# Nanobody substitutions against a HIT domain-containing protein

The target is a eukaryotic HIT domain-containing protein: MAGDPNEKTIFDKIVSGEMPSHKVYEDERVLAFKDVNPKAPTHILIIPKNKDGLSQLRLAQAPQHVELLGHLMCAIAKIAHEQNLGDYRIVINDGPGAGQSVYHLHAHLLAGRPLGWPPG

The starting nanobody, numbered sequentially rather than by an antibody scheme: DVQLVESGGGLVQPGGSLRLSCAASGRTFSDYAYGWFRQAPGKAREFVVAISENGNTLDAVSLEGRFTISRDNAKNTVYLQINSLRPEDTAVYYCASARNAWYAFDGREGNYDYWGQGTLVTVSS

A model of the two together, with the target as the first chain:
Amino acid sequence: MAGDPNEKTIFDKIVSGEMPSHKVYEDERVLAFKDVNPKAPTHILIIPKNKDGLSQLRLAQAPQHVELLGHLMCAIAKIAHEQNLGDYRIVINDGPGAGQSVYHLHAHLLAGRPLGWPPG
Amino acid sequence: DVQLVESGGGLVQPGGSLRLSCAASGRTFSDYAYGWFRQAPGKAREFVVAISENGNTLDAVSLEGRFTISRDNAKNTVYLQINSLRPEDTAVYYCASARNAWYAFDGREGNYDYWGQGTLVTVSS
């Protein structure tokens, strides 16, 4: 059920600029933009600009992906601070049973309302 | 699989209005995004408007907001309201479904997984 790690997705079009997006953060390794179908007052997606085979989190390997994934997590913290989000939740879905439908690694950053527990 | 059946096409006068329906059968209507496309005689099929699983919409800028998509999850039906009809709106109109809003809002037919057979709208000249 995993997506093809070598196949382009709609998020590659967002990175290239072929598809417009509401970008909120960009550096040399990650891009963050608002979800088109938000589930919270703040709903930002954070993605590697080069997915490096990471169609899904389950494909991550040390040491190959350690720096990218660390950078992604630090970028999320920076975005949350700059946006004054206060409390937030990060979700990474892996596979269709968890709700993954774009096979380019992405983290959901959710904030701006009380979030239920358990998640999902 | 999803099956999509359009209806509501016909002959209309310029300046008039028409509502097309797209009945979806199969499971989980509420999980998908939907779009309307049209194909005028001798032309490529073009994107008209899309609606997300949560009801957010995106329309083609060139259509000047005359086309409004809506959905009724209780009836498993997508609608296209067409206002201020012009002769150039004459086309076969197709309903299609996509995995989610990201695919639907790109507006490219390759991103839509299931298609109806189309319904013809003719605007008299």

Every structure and binding effect described here is a computational prediction, not a measurement.

## 1. Trp102→Asn

Binder Trp102, in CDR3, rests against target Phe11, Ile14, Met19, Phe33, Asp35, Val36 and Leu45. What happens with a small polar residue here?

By the model, the candidate is less likely to bind, and it has no reliable pose. Asparagine probably cannot fill this largely hydrophobic pocket.

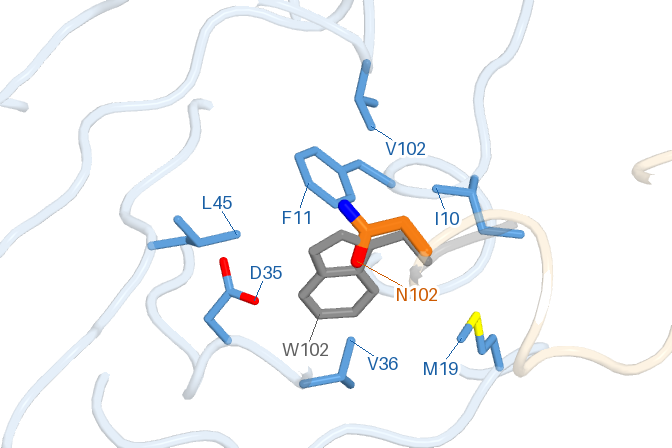
Trp102→Asn overlaid on the earlier pose near target Phe11 and Val36, with the old side chain gray, the new one orange and target residues blue. In every panel, a dashed line is a polar contact in that particular model; some don't hold up in repeat predictions, and the text doesn't count them.

## 2. Ser52→Asp

In CDR2, binder Ser52 hydrogen-bonds to target Asn37. How does a carboxylate fare?

Binding becomes less likely in the model, which cannot place the candidate confidently. A charge may be costly to bury here.

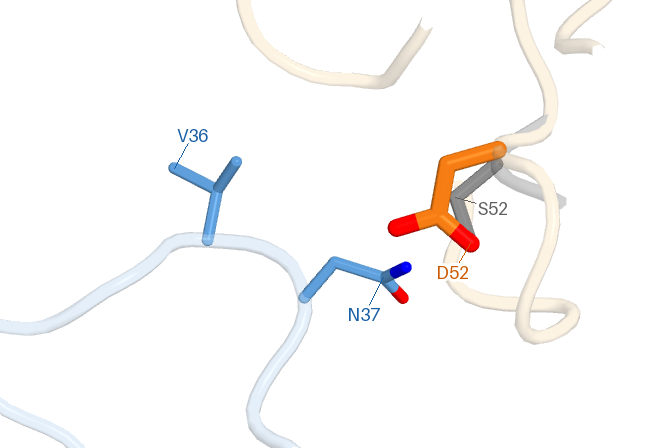
Ser52→Asp overlaid on the earlier pose, with target Val36 and Asn37.

## 3. Tyr103→Trp

Binder Tyr103, in CDR3, leans on target Val102. What does a larger ring do?

The model rates this candidate less likely to bind. Its pose is uncertain, perhaps because the indole is too bulky.

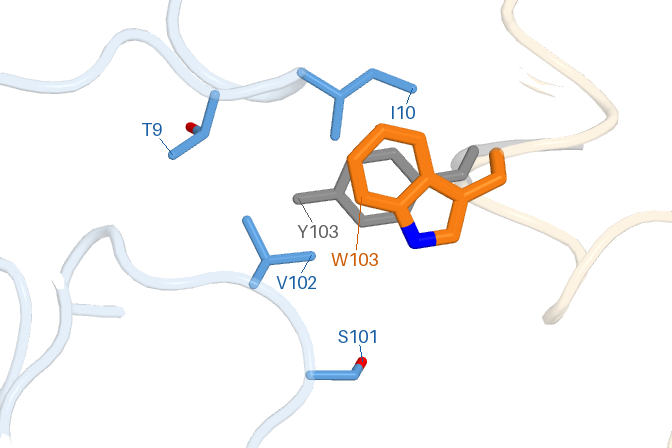
Tyr103→Trp beside target Ser101 and Val102.

## 4. Tyr103→Val

What if the same tyrosine, against target Val102, becomes small and branched?

The predicted chance of binding is about the same. No dependable pose emerges, so contacts cannot explain the tie.

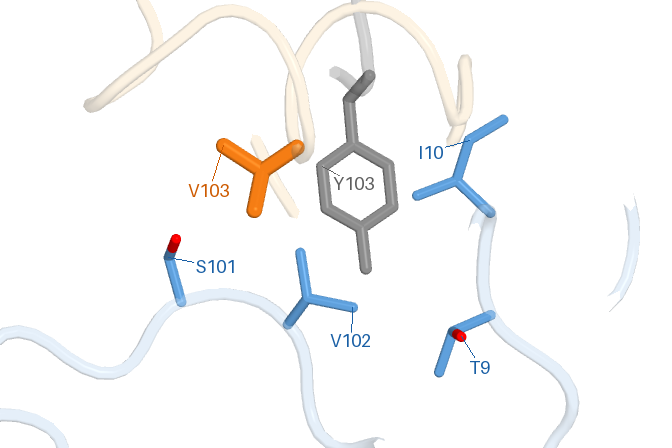
Tyr103→Val beside target Ser101 and Val102.

## 5. Ser52→Gln + Glu53→Gly

Binder Ser52 hydrogen-bonds to target Asn37, and Glu53 lies against it. What follows from lengthening one side chain and removing the other?

This candidate is less likely to bind, by the model, and its placement is unresolved. Crowding from glutamine or a looser loop from glycine could be responsible.

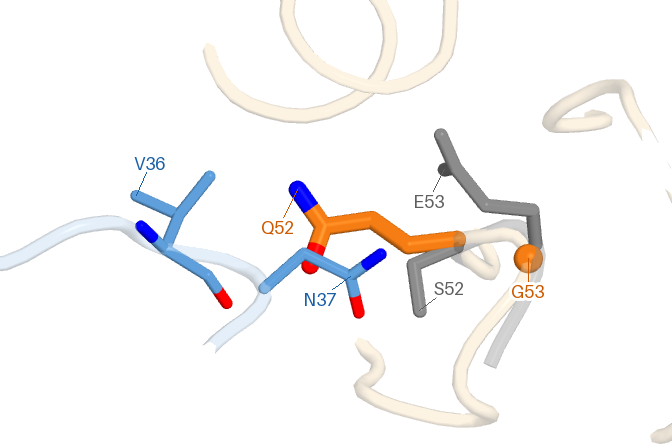
Ser52→Gln + Glu53→Gly overlaid on the earlier pose, with target Val36 and Asn37.

## 6. Tyr103→Leu

How does leucine compare with binder Tyr103 as a neighbor for target Val102?

The model finds it more likely to bind, making it the incumbent. Leu103 touches target Ser101, while binder Trp102 takes up target Val102 and gives up Met19, which binder Phe105 now reaches. Binder Ser52 loses its hydrogen bond. A medium aliphatic side chain may let CDR3 settle better than either a ring or the shorter valine does.

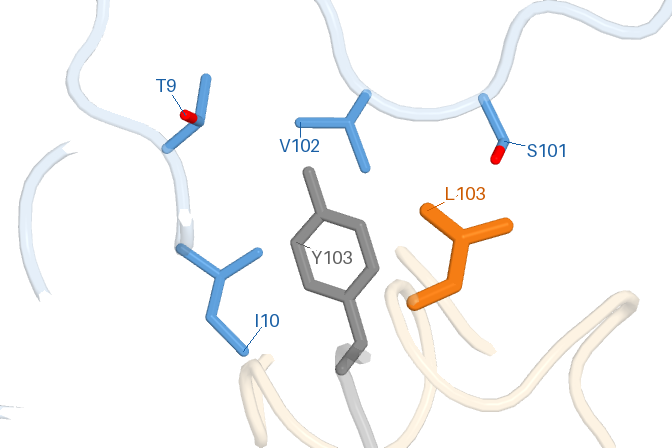
Tyr103→Leu beside target Ser101 and Val102.

## 7. Ser52→Thr + Leu58→Phe

In the incumbent's CDR2, Ser52 only grazes target Asn37, and Leu58 touches target Met19. What does extra bulk at both do?

Binding is far more likely, by the model, and both substitutions are carried forward. Thr52 fits against target Asn37, and Phe58 spans target Met19 and Pro20. Rings often pack well on methionine and proline, but neither substitution can be credited alone.

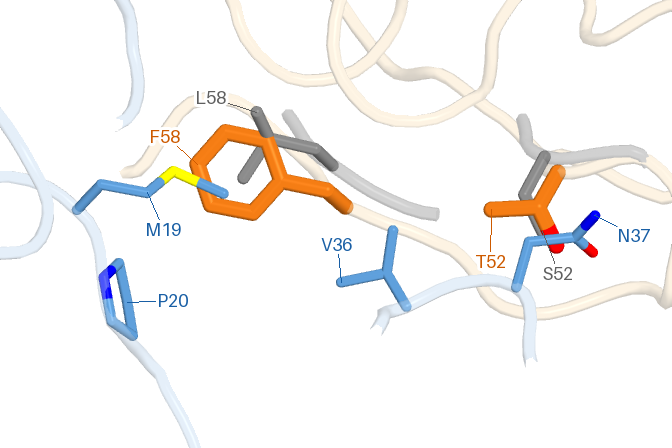
Ser52→Thr + Leu58→Phe with target Met19, Pro20 and Asn37.

## 8. Ala101→Leu + Arg108→Asp

In CDR3, binder Ala101 now contacts target Asn37, while Arg108 brushes target Glu7 and Lys8. What comes of enlarging one and reversing the other's charge?

The candidate is predicted to be far less likely to bind, and lacks a trustworthy pose. Leucine may crowd target Asn37, or aspartate may repel target Glu7.

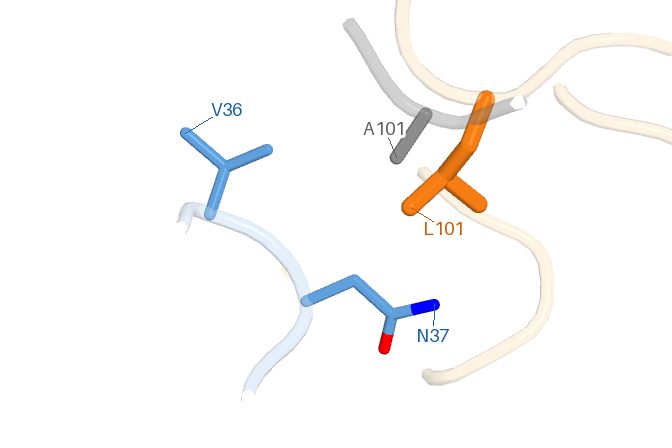
Ala101→Leu beside target Val36 and Asn37.

## 9. Asn54→Asp

Binder Asn54, in CDR2, rests on target Asn37 and hydrogen-bonds to it through both backbone and side chain. How does its charged counterpart do?

By the model, it is less likely to bind. Asp54 keeps the packing and backbone bond but loses the side-chain bond, plausibly because a carboxylate cannot donate hydrogen.

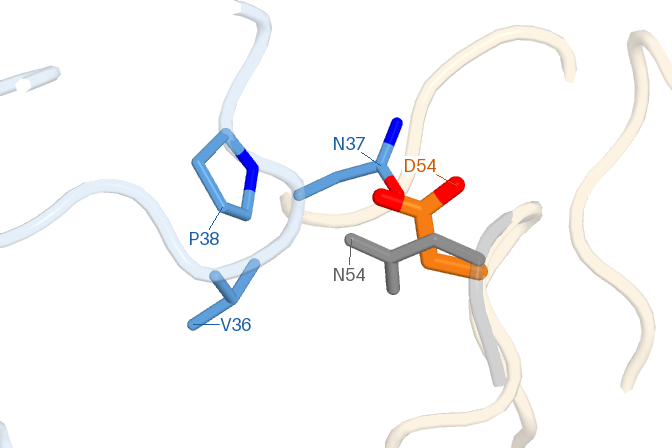
Asn54→Asp beside target Asn37 and Pro38.

## 10. Asn54→Leu + Phe105→Leu

Binder Asn54 bonds to target Asn37, and Phe105, in CDR3, covers target Met19 and Val36. What do leucines do at both?

The modelled likelihood of binding falls. Leu105 keeps the same partners, but Leu54 shifts to target Pro38, and binder Thr52, Glu53 and Ala101 stop packing against target Asn37. That loosened grip is a plausible cause, though the lost ring may contribute.

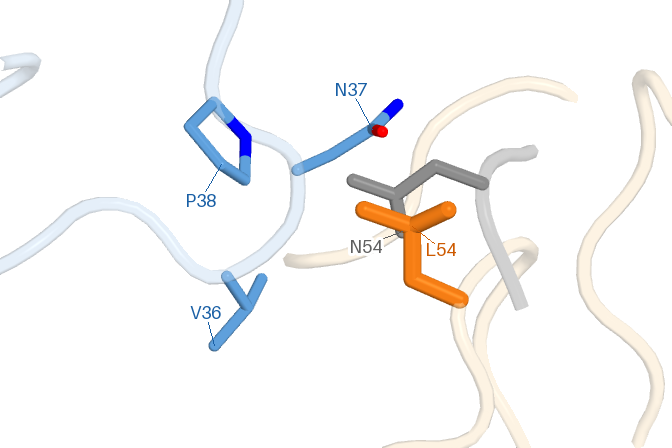
Asn54→Leu beside target Asn37 and Pro38.

## 11. Asp106→Asn + Arg108→Gln

Binder Asp106, in CDR3, touches target Ile10 and forms a salt bridge with Lys13; binder Arg108 skims target Glu7 and Lys8. What if both become neutral?

The model considers the candidate far less likely to bind and finds no convincing pose. Losing the salt bridge is the natural suspect, although this pair does not isolate it.

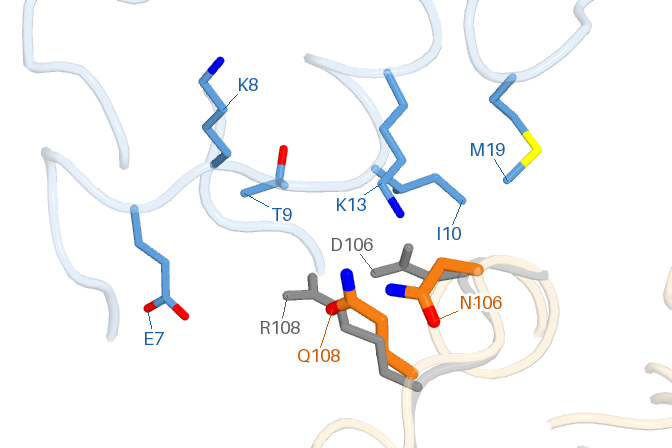
Asp106→Asn + Arg108→Gln with target Glu7, Ile10 and Lys13.

## 12. Trp102→Tyr + Asp106→Phe

Binder Trp102 fills the hydrophobic pocket and now hydrogen-bonds to target Asp35, while binder Asp106 pairs with target Lys13. How do tyrosine and phenylalanine compare?

Predicted binding is far less likely, with the pose in doubt. Tyrosine may underfill the pocket, and phenylalanine cannot form a salt bridge; either could matter.

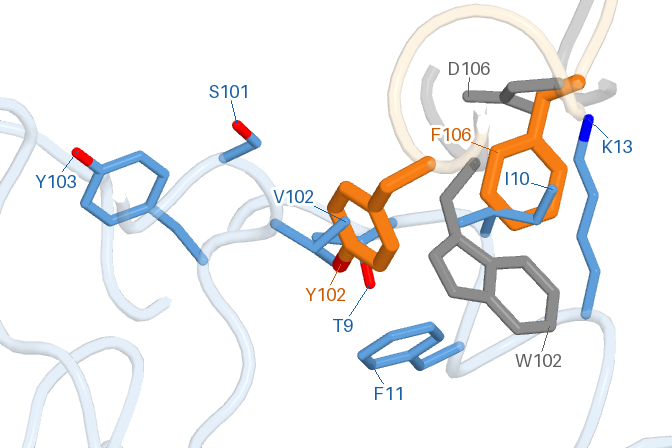
Trp102→Tyr + Asp106→Phe overlaid on the earlier pose, with target Ile10, Phe11 and Lys13.

## 13. Asn54→Gln + Arg108→Tyr

Binder Asn54 bonds to target Asn37, and Arg108 sits loosely by target Glu7 and Lys8. What do a longer amide and a ring bring?

The pair is less likely to bind, by the model. Gln54 keeps its backbone bond to target Asn37, but its side chain bonds to the backbone of target Pro38 instead. Tyr108 finds no lasting partner. Glutamine may overreach, though the missing arginine could also count.

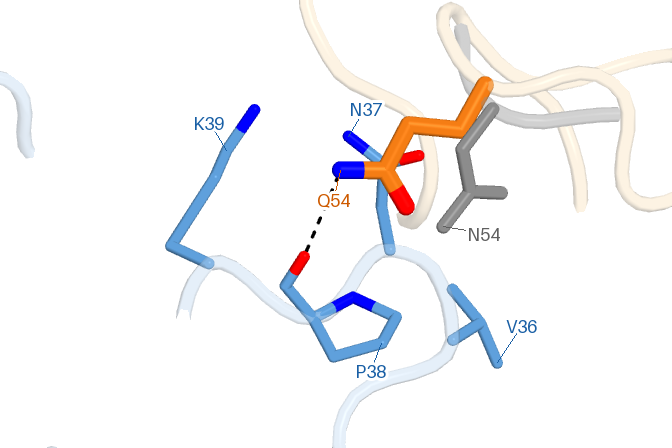
Asn54→Gln beside target Asn37 and Pro38.

## 14. Thr52→Glu

Binder Thr52 sits against target Asn37. What does a long acidic side chain do there?

The model makes this candidate far less likely to bind. Glu52 hardly reaches target Val36 and Asn37, binder Asn54 loses its backbone bond and packing with Asn37, and binder Phe58 leaves target Pro20. Together with the aspartate and glutamine results, this suggests that position 52 needs something small and neutral.

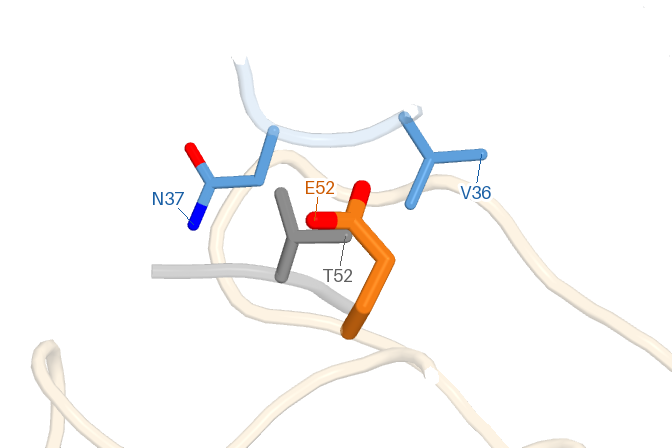
Thr52→Glu beside target Val36 and Asn37.

## 15. Glu53→Gln + Asn54→Ser

Binder Glu53 and Asn54 both touch and hydrogen-bond to target Asn37. What happens when one loses its charge and the other shrinks?

This candidate is more likely to bind, by the model, and becomes the incumbent. Gln53 retains glutamate's contacts, and Ser54 keeps only a side-chain bond to target Asn37. Binder Thr52 trades its Asn37 contact for a hydrogen bond to the target's Val36 backbone, and binder Leu103 gains target Val102. Neutral hydrogen-bonding groups seem to suit this loop, though the substitutions' separate effects are unknown.

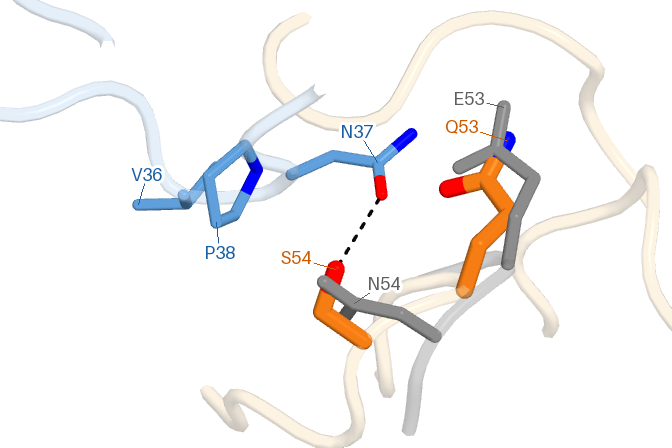
Glu53→Gln + Asn54→Ser with target Val36, Asn37 and Pro38.

## 16. Asp106→Tyr + Arg108→Leu

Binder Asp106 contacts target Ile10 and pairs with Lys13, while binder Arg108 lightly touches target Glu7. How do more hydrophobic replacements fare?

Binding becomes far less likely in the model. Tyr106 spreads over target Ile10, Ile14, Met19 and Pro20 and bonds to the Pro20 backbone; Leu108 grazes target Lys13. However, the salt bridge disappears, and binder Phe105 loses target Met19. The added packing apparently does not repay these losses.

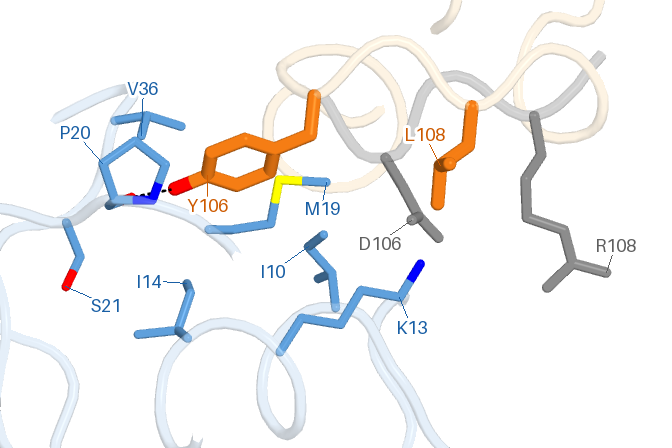
Asp106→Tyr + Arg108→Leu with target Ile10, Lys13, Met19 and Pro20.

## 17. Asn56→Ser + Phe58→Tyr

In CDR2, binder Asn56 touches target Val36 and bonds to its backbone, while Phe58 covers target Met19 and Pro20. What do hydroxyl-bearing replacements do?

The candidate is about as likely to bind, by the model, so the incumbent stays. Ser56 preserves the hydrogen bond and Tyr58 the ring contacts, which may explain the tie, even though binder Ser54 switches from target Asn37 to the Val36 backbone.

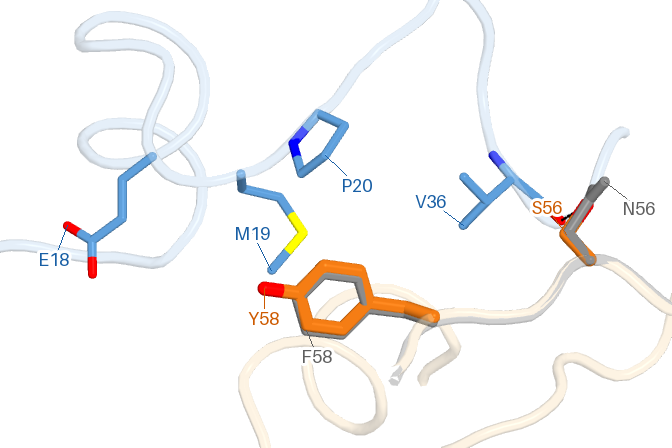
Asn56→Ser + Phe58→Tyr with target Met19, Pro20 and Val36.

## What this target wants from a binder

The best design is candidate 15, carrying Ser52→Thr + Glu53→Gln + Asn54→Ser + Leu58→Phe + Tyr103→Leu. By the model, it is far more likely to bind than the start, and its interface is confidently predicted.

Its sequence: DVQLVESGGGLVQPGGSLRLSCAASGRTFSDYAYGWFRQAPGKAREFVVAITQSGNTFDAVSLEGRFTISRDNAKNTVYLQINSLRPEDTAVYYCASARNAWLAFDGREGNYDYWGQGTLVTVSS

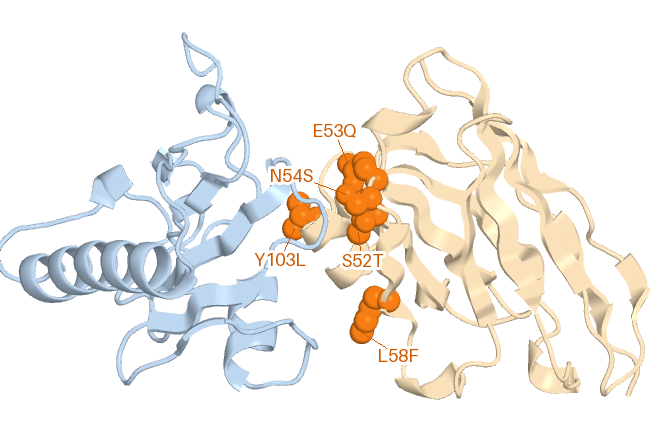
The final complex, with the target pale blue, the binder pale orange and side chains that differ from the start as orange spheres.

In CDR3, the predictions favor tryptophan at 102 for the pocket around target Phe11, Ile14, Phe33 and Leu45, leucine at 103 against target Ser101 and Val102, and phenylalanine at 105 over target Met19 and Val36. They also favor aspartate at 106 opposite target Lys13, although it is only ever replaced alongside another residue.

In CDR2, they favor neutral polar side chains along target Val36 and Asn37: threonine at 52, glutamine at 53, serine at 54, and asparagine or serine at 56. An aromatic ring at 58 suits target Met19 and Pro20.

The predictions argue against shrinking binder Trp102, enlarging 103 to tryptophan, placing acidic or long side chains at 52 or 54, and giving up the salt bridge. Binder Arg108 makes little contact, yet every pair that replaces it does worse, so it cannot be assumed dispensable.